Substitutions in a minibinder against a bacterial dehydratase

Target dehydratase: MNDADFHVAVGDSIHFSKTVSESDVYLFAGITGDLSDVHCNAEYMSKSAFGQRIAHGVLCMGFMSTASTVMYTPHVDKYVGLTPVSQGYDSVRFMAPVFFGDTVTIAYTIDKLEGTKRRALAAVVATNQRGETVARATHVMRWVPVQVSEAA

Starting binder: MKLLSKVISQLSKKSKKLLKKIMKLIKKEAKGKEPEEFLKIKHALLDIAVLLDEDLYVANHVINKEYDKRTAKDNSAENRLEFVKEVIKIIEAN

This is the structural model for those sequences.
Amino acid sequence: MNDADFHVAVGDSIHFSKTVSESDVYLFAGITGDLSDVHCNAEYMSKSAFGQRIAHGVLCMGFMSTASTVMYTPHVDKYVGLTPVSQGYDSVRFMAPVFFGDTVTIAYTIDKLEGTKRRALAAVVATNQRGETVARATHVMRWVPVQVSEAA
Amino acid sequence: MKLLSKVISQLSKKSKKLLKKIMKLIKKEAKGKEPEEFLKIKHALLDIAVLLDEDLYVANHVINKEYDKRTAKDNSAENRLEFVKEVIKIIEAN
Repeated sequence: MNDADFHVAVGDSIHFSKTVSESDVYLFAGITGDLSDVHCNAEYMSKSAFGQRIAHGVLCMGFMSTASTVMYTPHVDKYVGLTPVSQGYDSVRFMAPVFFGDTVTIAYTIDKLEGTKRRALAAVVATNQRGETVARATHVMRWVPVQVSEAA
Repeated sequence: MKLLSKVISQLSKKSKKLLKKIMKLIKKEAKGKEPEEFLKIKHALLDIAVLLDEDLYVANHVINKEYDKRTAKDNSAENRLEFVKEVIKIIEAN
């Protein structure tokens, strides 16, 4: 792919925000089976240094996935014979707790385009409404061959 | 601040040394800044601390919580700087 074939440029950035509700965390715990006391046991966590329950750190990676969809979906019909697929996340760190009621904002910024590998690298930073970084990662999007589908 | 003192006392010597360096940088770089820029500098430098030493995760949380409590009542430049100086004193005392 040439740089123009990505239909995004280095430095392009989008934002996605989600307020994390109690029901979000319970649904995620139920879906994943991660019922750890830190997420589910209010009395246990009232005695901790956090003072309350915290969301799963990996829940924020779900928000990072949404941010990648926001970045690339406007361009998917422009990728001839290819479709963008998440290849993975590198250097993931959970840096501060996410509390129930916190609003998490994902900044997804194109950091590098690798045309020969058909890859884009994005700097992904999750912040809360207090300005604290709660998570960060590098997202790897890869364009893979796809069967030509019927025209919309 | 009592919780912060307890959390800091449980840190290794290496972790305390790093946190102290970071707090001193906050003091130097954020002095005299407007509230928004002071907050941005504090978060950026504490982010670096946690990235370099994940044992600082809880201390970072407690520092941010105590800062927000203090500045909710008085967000003057003097009070913001005094908070940072108090944290440094707690690290030195433990």

All structures and effects were computed, and none was measured experimentally.

(1) The Leu51 to Pro form of the binder was predicted to grip the target far less tightly than the starting design, which remained the running best. In helix 3, Leu51 had rested against target Arg93, Met95 and Arg136, whereas the proline variant could not be placed reliably on the target. Proline lacks a backbone amide hydrogen and probably disrupted the helix.

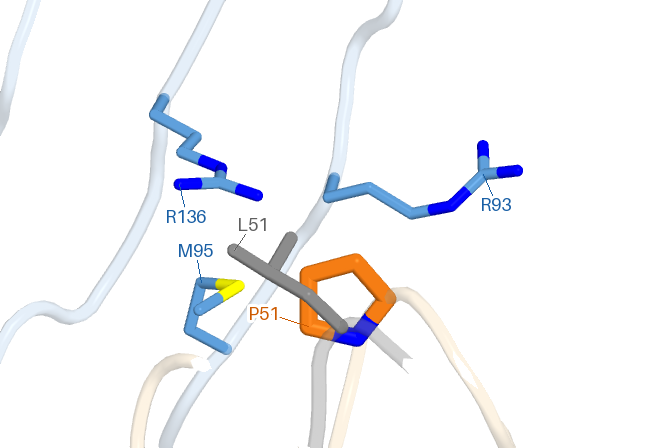
Binder Leu51 to Pro, with the old side chain in gray, the new one in orange and target Arg93, Met95 and Arg136 in blue. The close-ups each come from a single predicted structure, whose polar contacts are dashed; a bond that most other predictions lack is treated as absent in the text.

(2) Within the binder, Leu39 to Val, Asp68 to Arg and Leu81 to Ile together increased predicted affinity and were carried forward. In helix 4, Asp68 had faced the like charge of target Glu132. Arginine formed a salt bridge with it and lay against target Arg130, despite their shared positive charge. Neither Val39 nor Ile81 held a steady target contact, so the charge reversal was the likeliest cause, although it was not isolated.

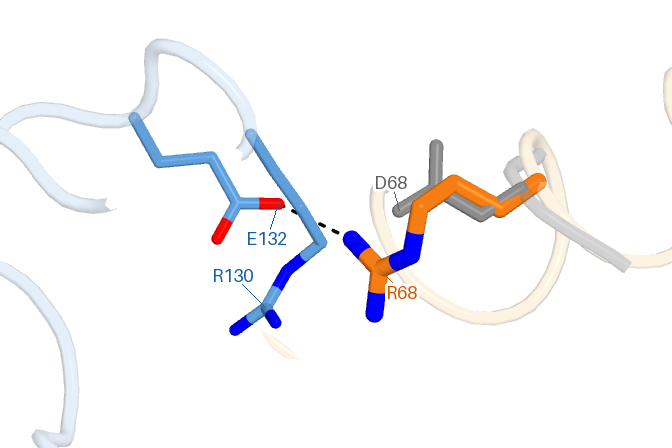
Binder Asp68 to Arg beside target Arg130 and Glu132.

(3) With His61 to Tyr, Arg68 to Asp and Thr71 to Val, all in helix 4, predicted affinity sank below the running best, and the variant was dropped. Tyr61 kept histidine's contacts with target Phe50, Pro97 and Phe99, and position 71 stayed off the interface. Asp68 replaced the salt bridge to target Glu132 with a like-charge pairing, which plausibly explained the decline.

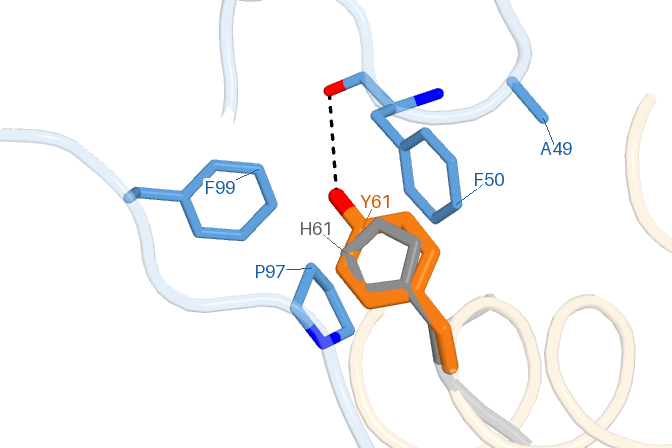
Binder His61 to Tyr with target Ala49, Phe50, Pro97 and Phe99.

(4) Per the model, Glu54 to Gln, Tyr57 to His and His61 to Phe together lowered affinity, and they were not kept. In helix 4, neutral Gln54 lost the salt bridge to target Arg93. His57 retained a hydrogen bond to the target's Ala96 backbone but no longer reached its Phe94 or Pro97, while Phe61 preserved the existing contacts. The losses at either 54 or 57 could have been responsible.

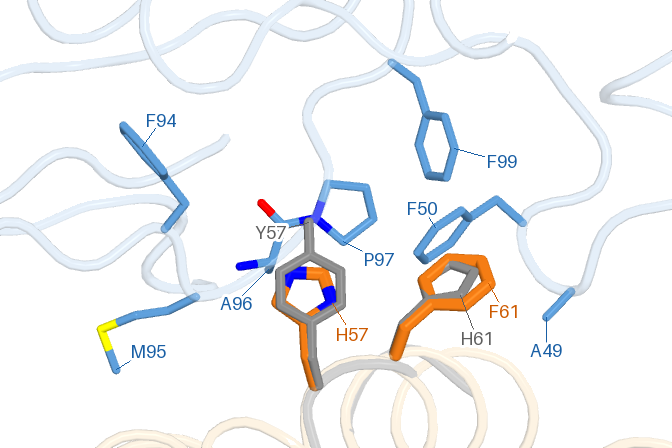
Binder Tyr57 to His and His61 to Phe near target Phe50, Phe94, Pro97 and Phe99.

(5) The computed effect of Glu54 to Asp, Tyr57 to Arg and Asn64 to Leu was unfavorable for binding, and the running best stood. Asp54 still paired with target Arg93, and Leu64 still touched target Glu132. Arg57 hydrogen-bonded to the target's Phe94 backbone but, of the patch tyrosine had covered, packed against only Met95. A flexible, charged side chain probably suited this nonpolar surface less well than a ring.

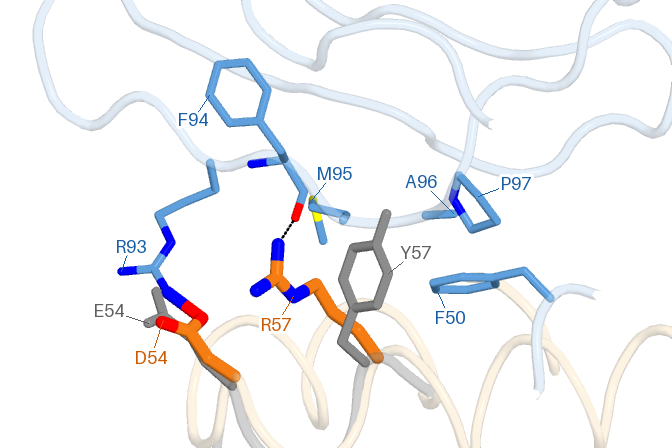
Binder Tyr57 to Arg and Glu54 to Asp with target Phe50 and Arg93 through Pro97.

(6) The form carrying Leu3 to Gln, Val50 to Ile and Arg68 to Tyr was predicted to hold the target less tightly and was set aside. In helix 1, Gln3 exchanged packing against target Ala49 for a hydrogen bond to its backbone, while Ile50 stayed on target Met95. Uncharged Tyr68 made no lasting contact, again suggesting that the salt bridge to target Glu132 mattered.

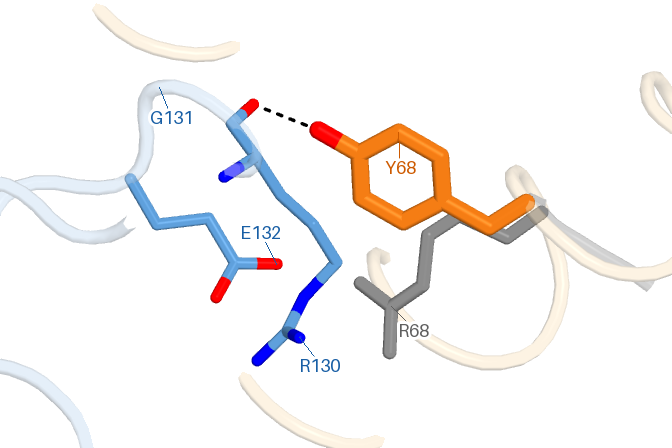
Binder Arg68 to Tyr near target Arg130, Gly131 and Glu132.

(7) Within the binder, the Lys6 to Glu change did not appreciably alter predicted affinity and was not adopted. Neither side chain at this helix 1 position engaged the target steadily, which probably explained why reversing the charge mattered little.

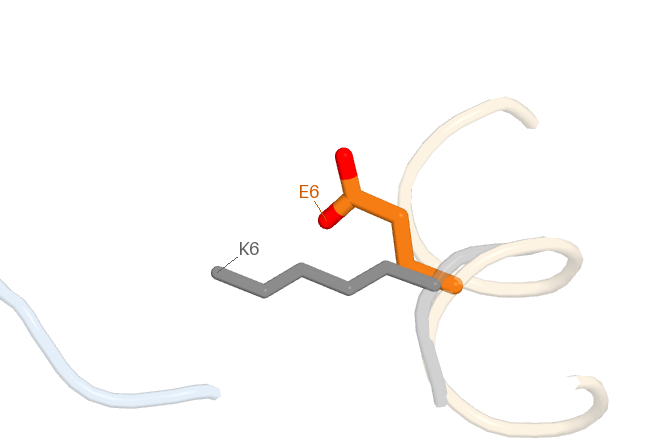
Binder Lys6 to Glu, with no target residue close enough to be drawn.

(8) With Leu3 to Gly, Asp47 to Glu and Val62 to Ala, modelled affinity fell below the running best, which was retained. Gly3 lost its packing against target Ala49, and Ala62 lost a marginal contact there. In helix 3, the longer Glu47 kept a hydrogen bond to target Thr133 and gained a salt bridge to target Arg136, but left target Met95. Lost packing, or glycine's weak helix propensity, may have outweighed the new charge pair.

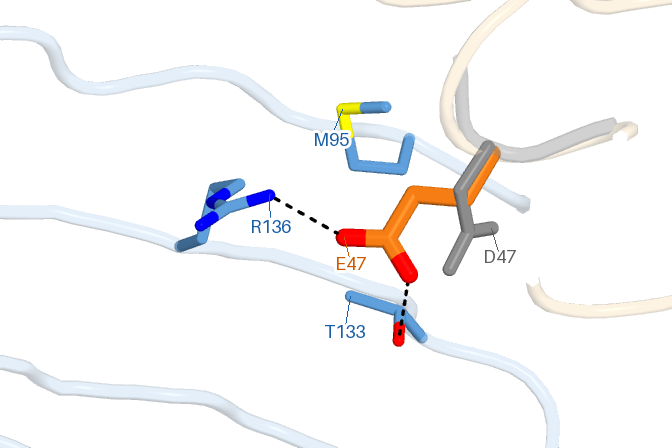
Binder Asp47 to Glu with target Met95, Thr133 and Arg136.

(9) Per the model, His43 to Tyr left affinity about the same, and it was not kept. This helix 3 residue switched its hydrogen bond from the backbone of target Gly131 to that of Arg130, and its packing extended from target Gly131 and Glu132 to include Arg130. Binder Asn64 lost contact with target Glu132, so gains and losses may have cancelled.

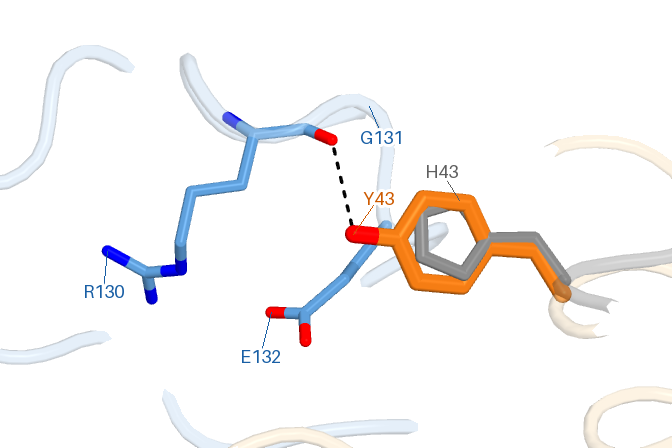
Binder His43 to Tyr beside target Arg130, Gly131 and Glu132.

(10) The predicted effect of Tyr57 to His alone was unfavorable for binding, so tyrosine stayed. Histidine hydrogen-bonded to the backbones of target Phe94 and Ala96 but gave up packing against target Phe94 and Pro97. Coverage of this loop by the larger ring appeared to be worth more than added hydrogen bonding.

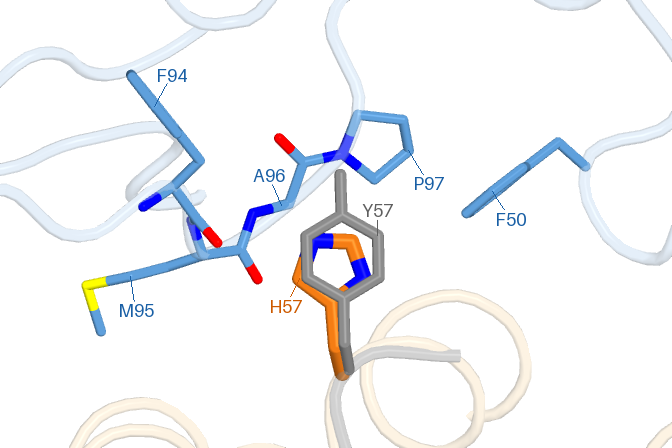
Binder Tyr57 to His with target Phe50 and Phe94 through Pro97.

(11) The Glu54 to Tyr form was predicted to grip the target more tightly and became the running best. The salt bridge to target Arg93 gave way to a hydrogen bond with the target's Phe94 backbone. Nearby, binder Tyr57 lost its contact with target Phe94 and its hydrogen bond to target Ala96. Tyrosine's reach to the backbone may have been worth more than a charge pair, whose partners are costly to strip of water.

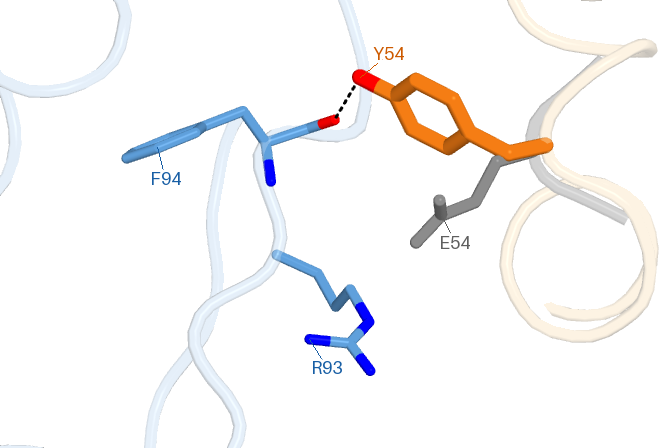
Binder Glu54 to Tyr beside target Arg93 and Phe94.

(12) Within the binder, Tyr54 to Ile, Tyr57 to Phe and His61 to Phe decreased predicted affinity and were discarded. Both phenylalanines kept their predecessors' contacts. Ile54, whose side chain cannot hydrogen-bond, only grazed target Phe94, making the lost backbone bond the most plausible cause.

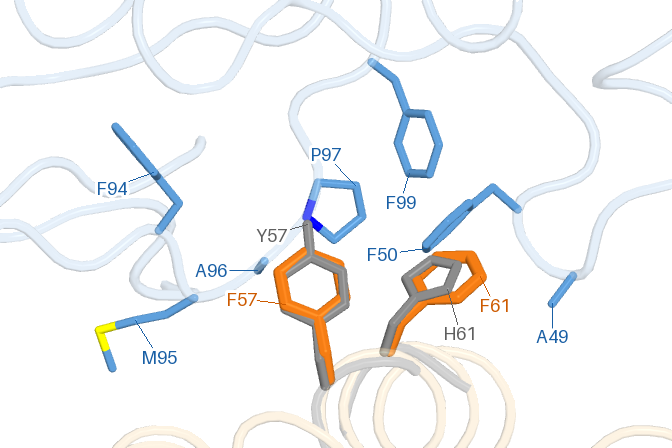
Binder Tyr57 to Phe and His61 to Phe near target Phe50, Met95, Pro97 and Phe99.

(13) When His43 to Tyr was tried with Tyr54 present, predicted affinity stayed about level with the running best, and histidine remained. Tyrosine again bonded to the backbone of target Arg130 while binder Asn64 left target Glu132, apparently the same even trade as in variant 9.

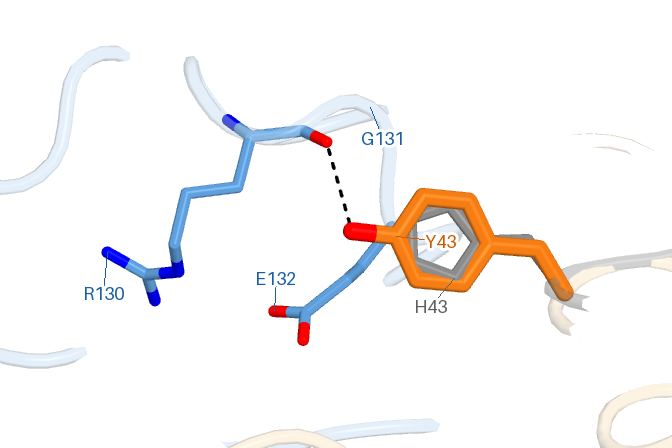
Binder His43 to Tyr with target Arg130 through Glu132.

(14) Per the model, Asp47 to Asn, Leu51 to Glu and Arg68 to Asp lowered affinity, and none was retained. Asn47 kept the hydrogen bond to target Thr133 but left target Met95. Glu51 stayed on Met95 and formed a salt bridge with target Arg136, but lost leucine's packing against that residue and target Arg93. Asp68 again faced target Glu132, so both reduced packing and repulsion could have contributed.

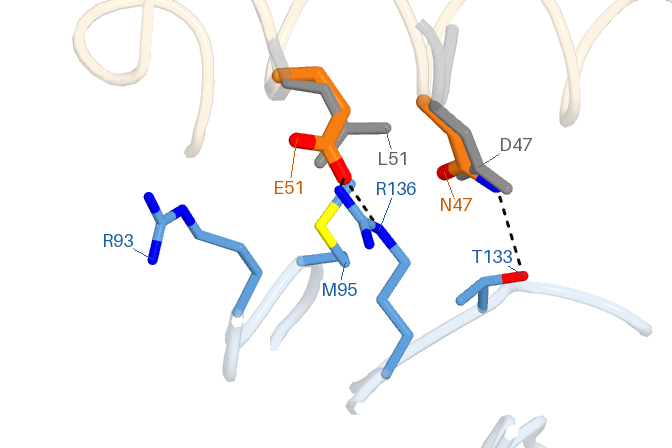
Binder Leu51 to Glu and Asp47 to Asn with target Arg93, Met95, Thr133 and Arg136.

(15) The computed effect of His61 to Phe alone was roughly neutral for binding, and the running best was unchanged. Either ring lay against target Phe50, Pro97 and Phe99, suggesting that histidine's polar atoms were dispensable. This also pointed to positions 54 and 57 as the likelier sources of the declines in variants 4 and 12.

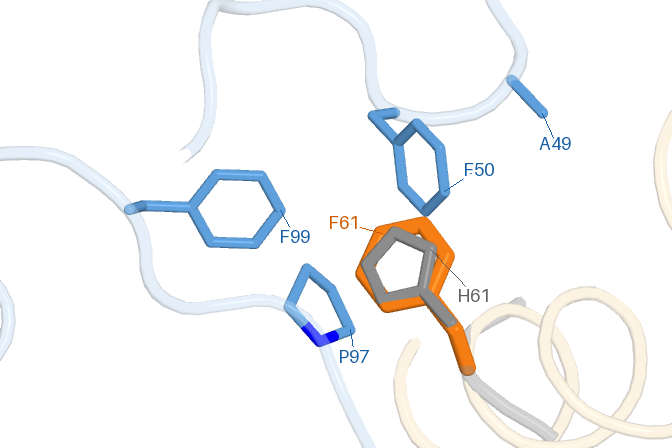
Binder His61 to Phe with target Ala49, Phe50, Pro97 and Phe99.

(16) The form combining Val39 to Lys, His43 to Tyr and Asn60 to Lys was predicted to hold the target more tightly and became the running best. In helix 4, Asn60 had only brushed target Met95, whereas the longer lysine donated a hydrogen bond to its backbone. Lys39, like valine, scarcely met target Arg130, and Tyr43 bonded to that residue's backbone. Binder Asp47 lost its hydrogen bond to target Thr133, and binder Asn64 left target Glu132. Because Tyr43 alone had been neutral, Lys60 was a likely contributor, but neither lysine was tested separately.

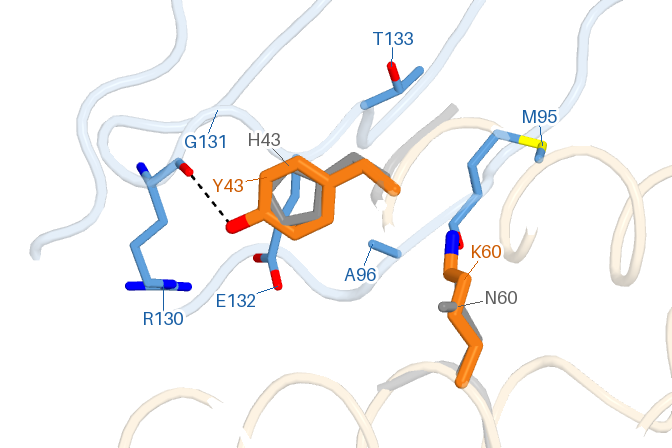
Binder His43 to Tyr and Asn60 to Lys with target Met95, Ala96 and Arg130 through Thr133.

(17) Within the binder, Tyr43 to Ala, His61 to Val and Arg68 to Asp greatly decreased predicted affinity and were rejected. Ala43 kept only a faint contact with target Gly131, Val61 no longer reached target Phe99, and Asp68 restored the like-charge pairing with target Glu132. Binder Val50 and Leu51 also lost contact with target Met95 and Arg93, respectively, although binder Asp47 and Asn64 recovered the interactions lost in variant 16. Weakening several regions at once probably explained the large drop.

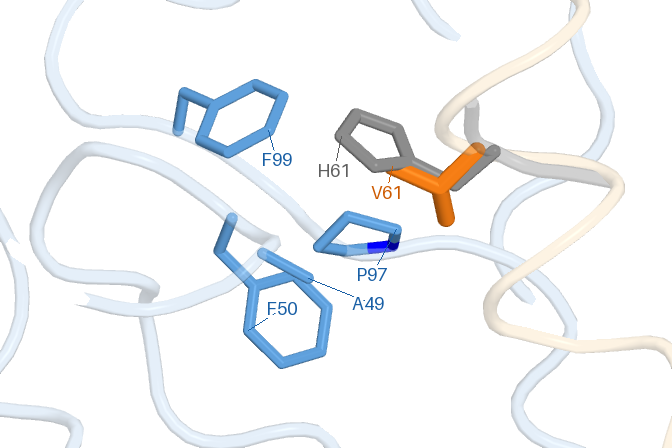
Binder His61 to Val with target Ala49, Phe50, Pro97 and Phe99.

Variant 16 was the best design overall and was predicted to bind far better than the starting binder, with a confidently modelled interface. Relative to the start, it carried Leu39 to Lys, His43 to Tyr, Glu54 to Tyr, Asn60 to Lys, Asp68 to Arg and Leu81 to Ile.

Final binder: MKLLSKVISQLSKKSKKLLKKIMKLIKKEAKGKEPEEFKKIKYALLDIAVLLDYDLYVAKHVINKEYRKRTAKDNSAENRIEFVKEVIKIIEAN

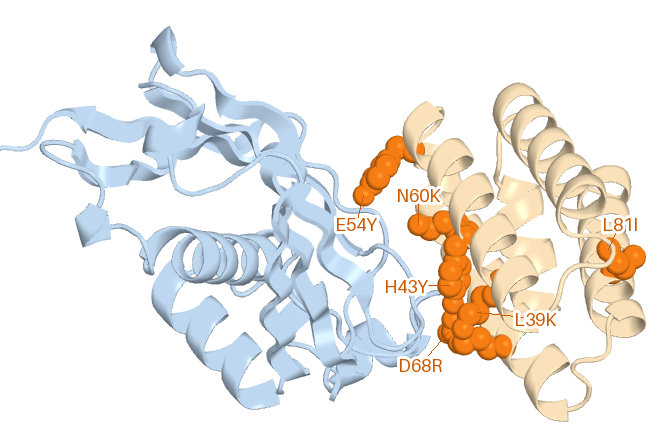
The final complex, with the target in pale blue, the binder in pale orange and side chains that differ from the start as orange spheres.

The predictions favored a binder that covered the target's nonpolar loop residues from helices 3 and 4. Binder position 57 appeared to need a large aromatic ring over target Phe50, Met95, Ala96 and Pro97, while position 61 accepted histidine or phenylalanine against target Phe50, Pro97 and Phe99. Binder Asp47, Val50 and Leu51 clustered on target Met95, and Leu3 met target Ala49, although their individual side-chain contributions were not isolated.

Around this patch, the predictions favored long side chains able to donate hydrogen bonds: Tyr54 to the target's Phe94 backbone and, less certainly, Lys60 to its Met95 backbone. They also favored a positive Arg68 opposite target Glu132, since every variant that removed it fared worse, though always alongside other substitutions. Histidine and tyrosine served about equally at binder position 43.

The predictions disfavored proline at binder position 51 and histidine at 57. Combined substitutions also argued against an acidic residue at 68, small side chains at 43 and 61, and trading nonpolar packing for a salt bridge to target Arg136.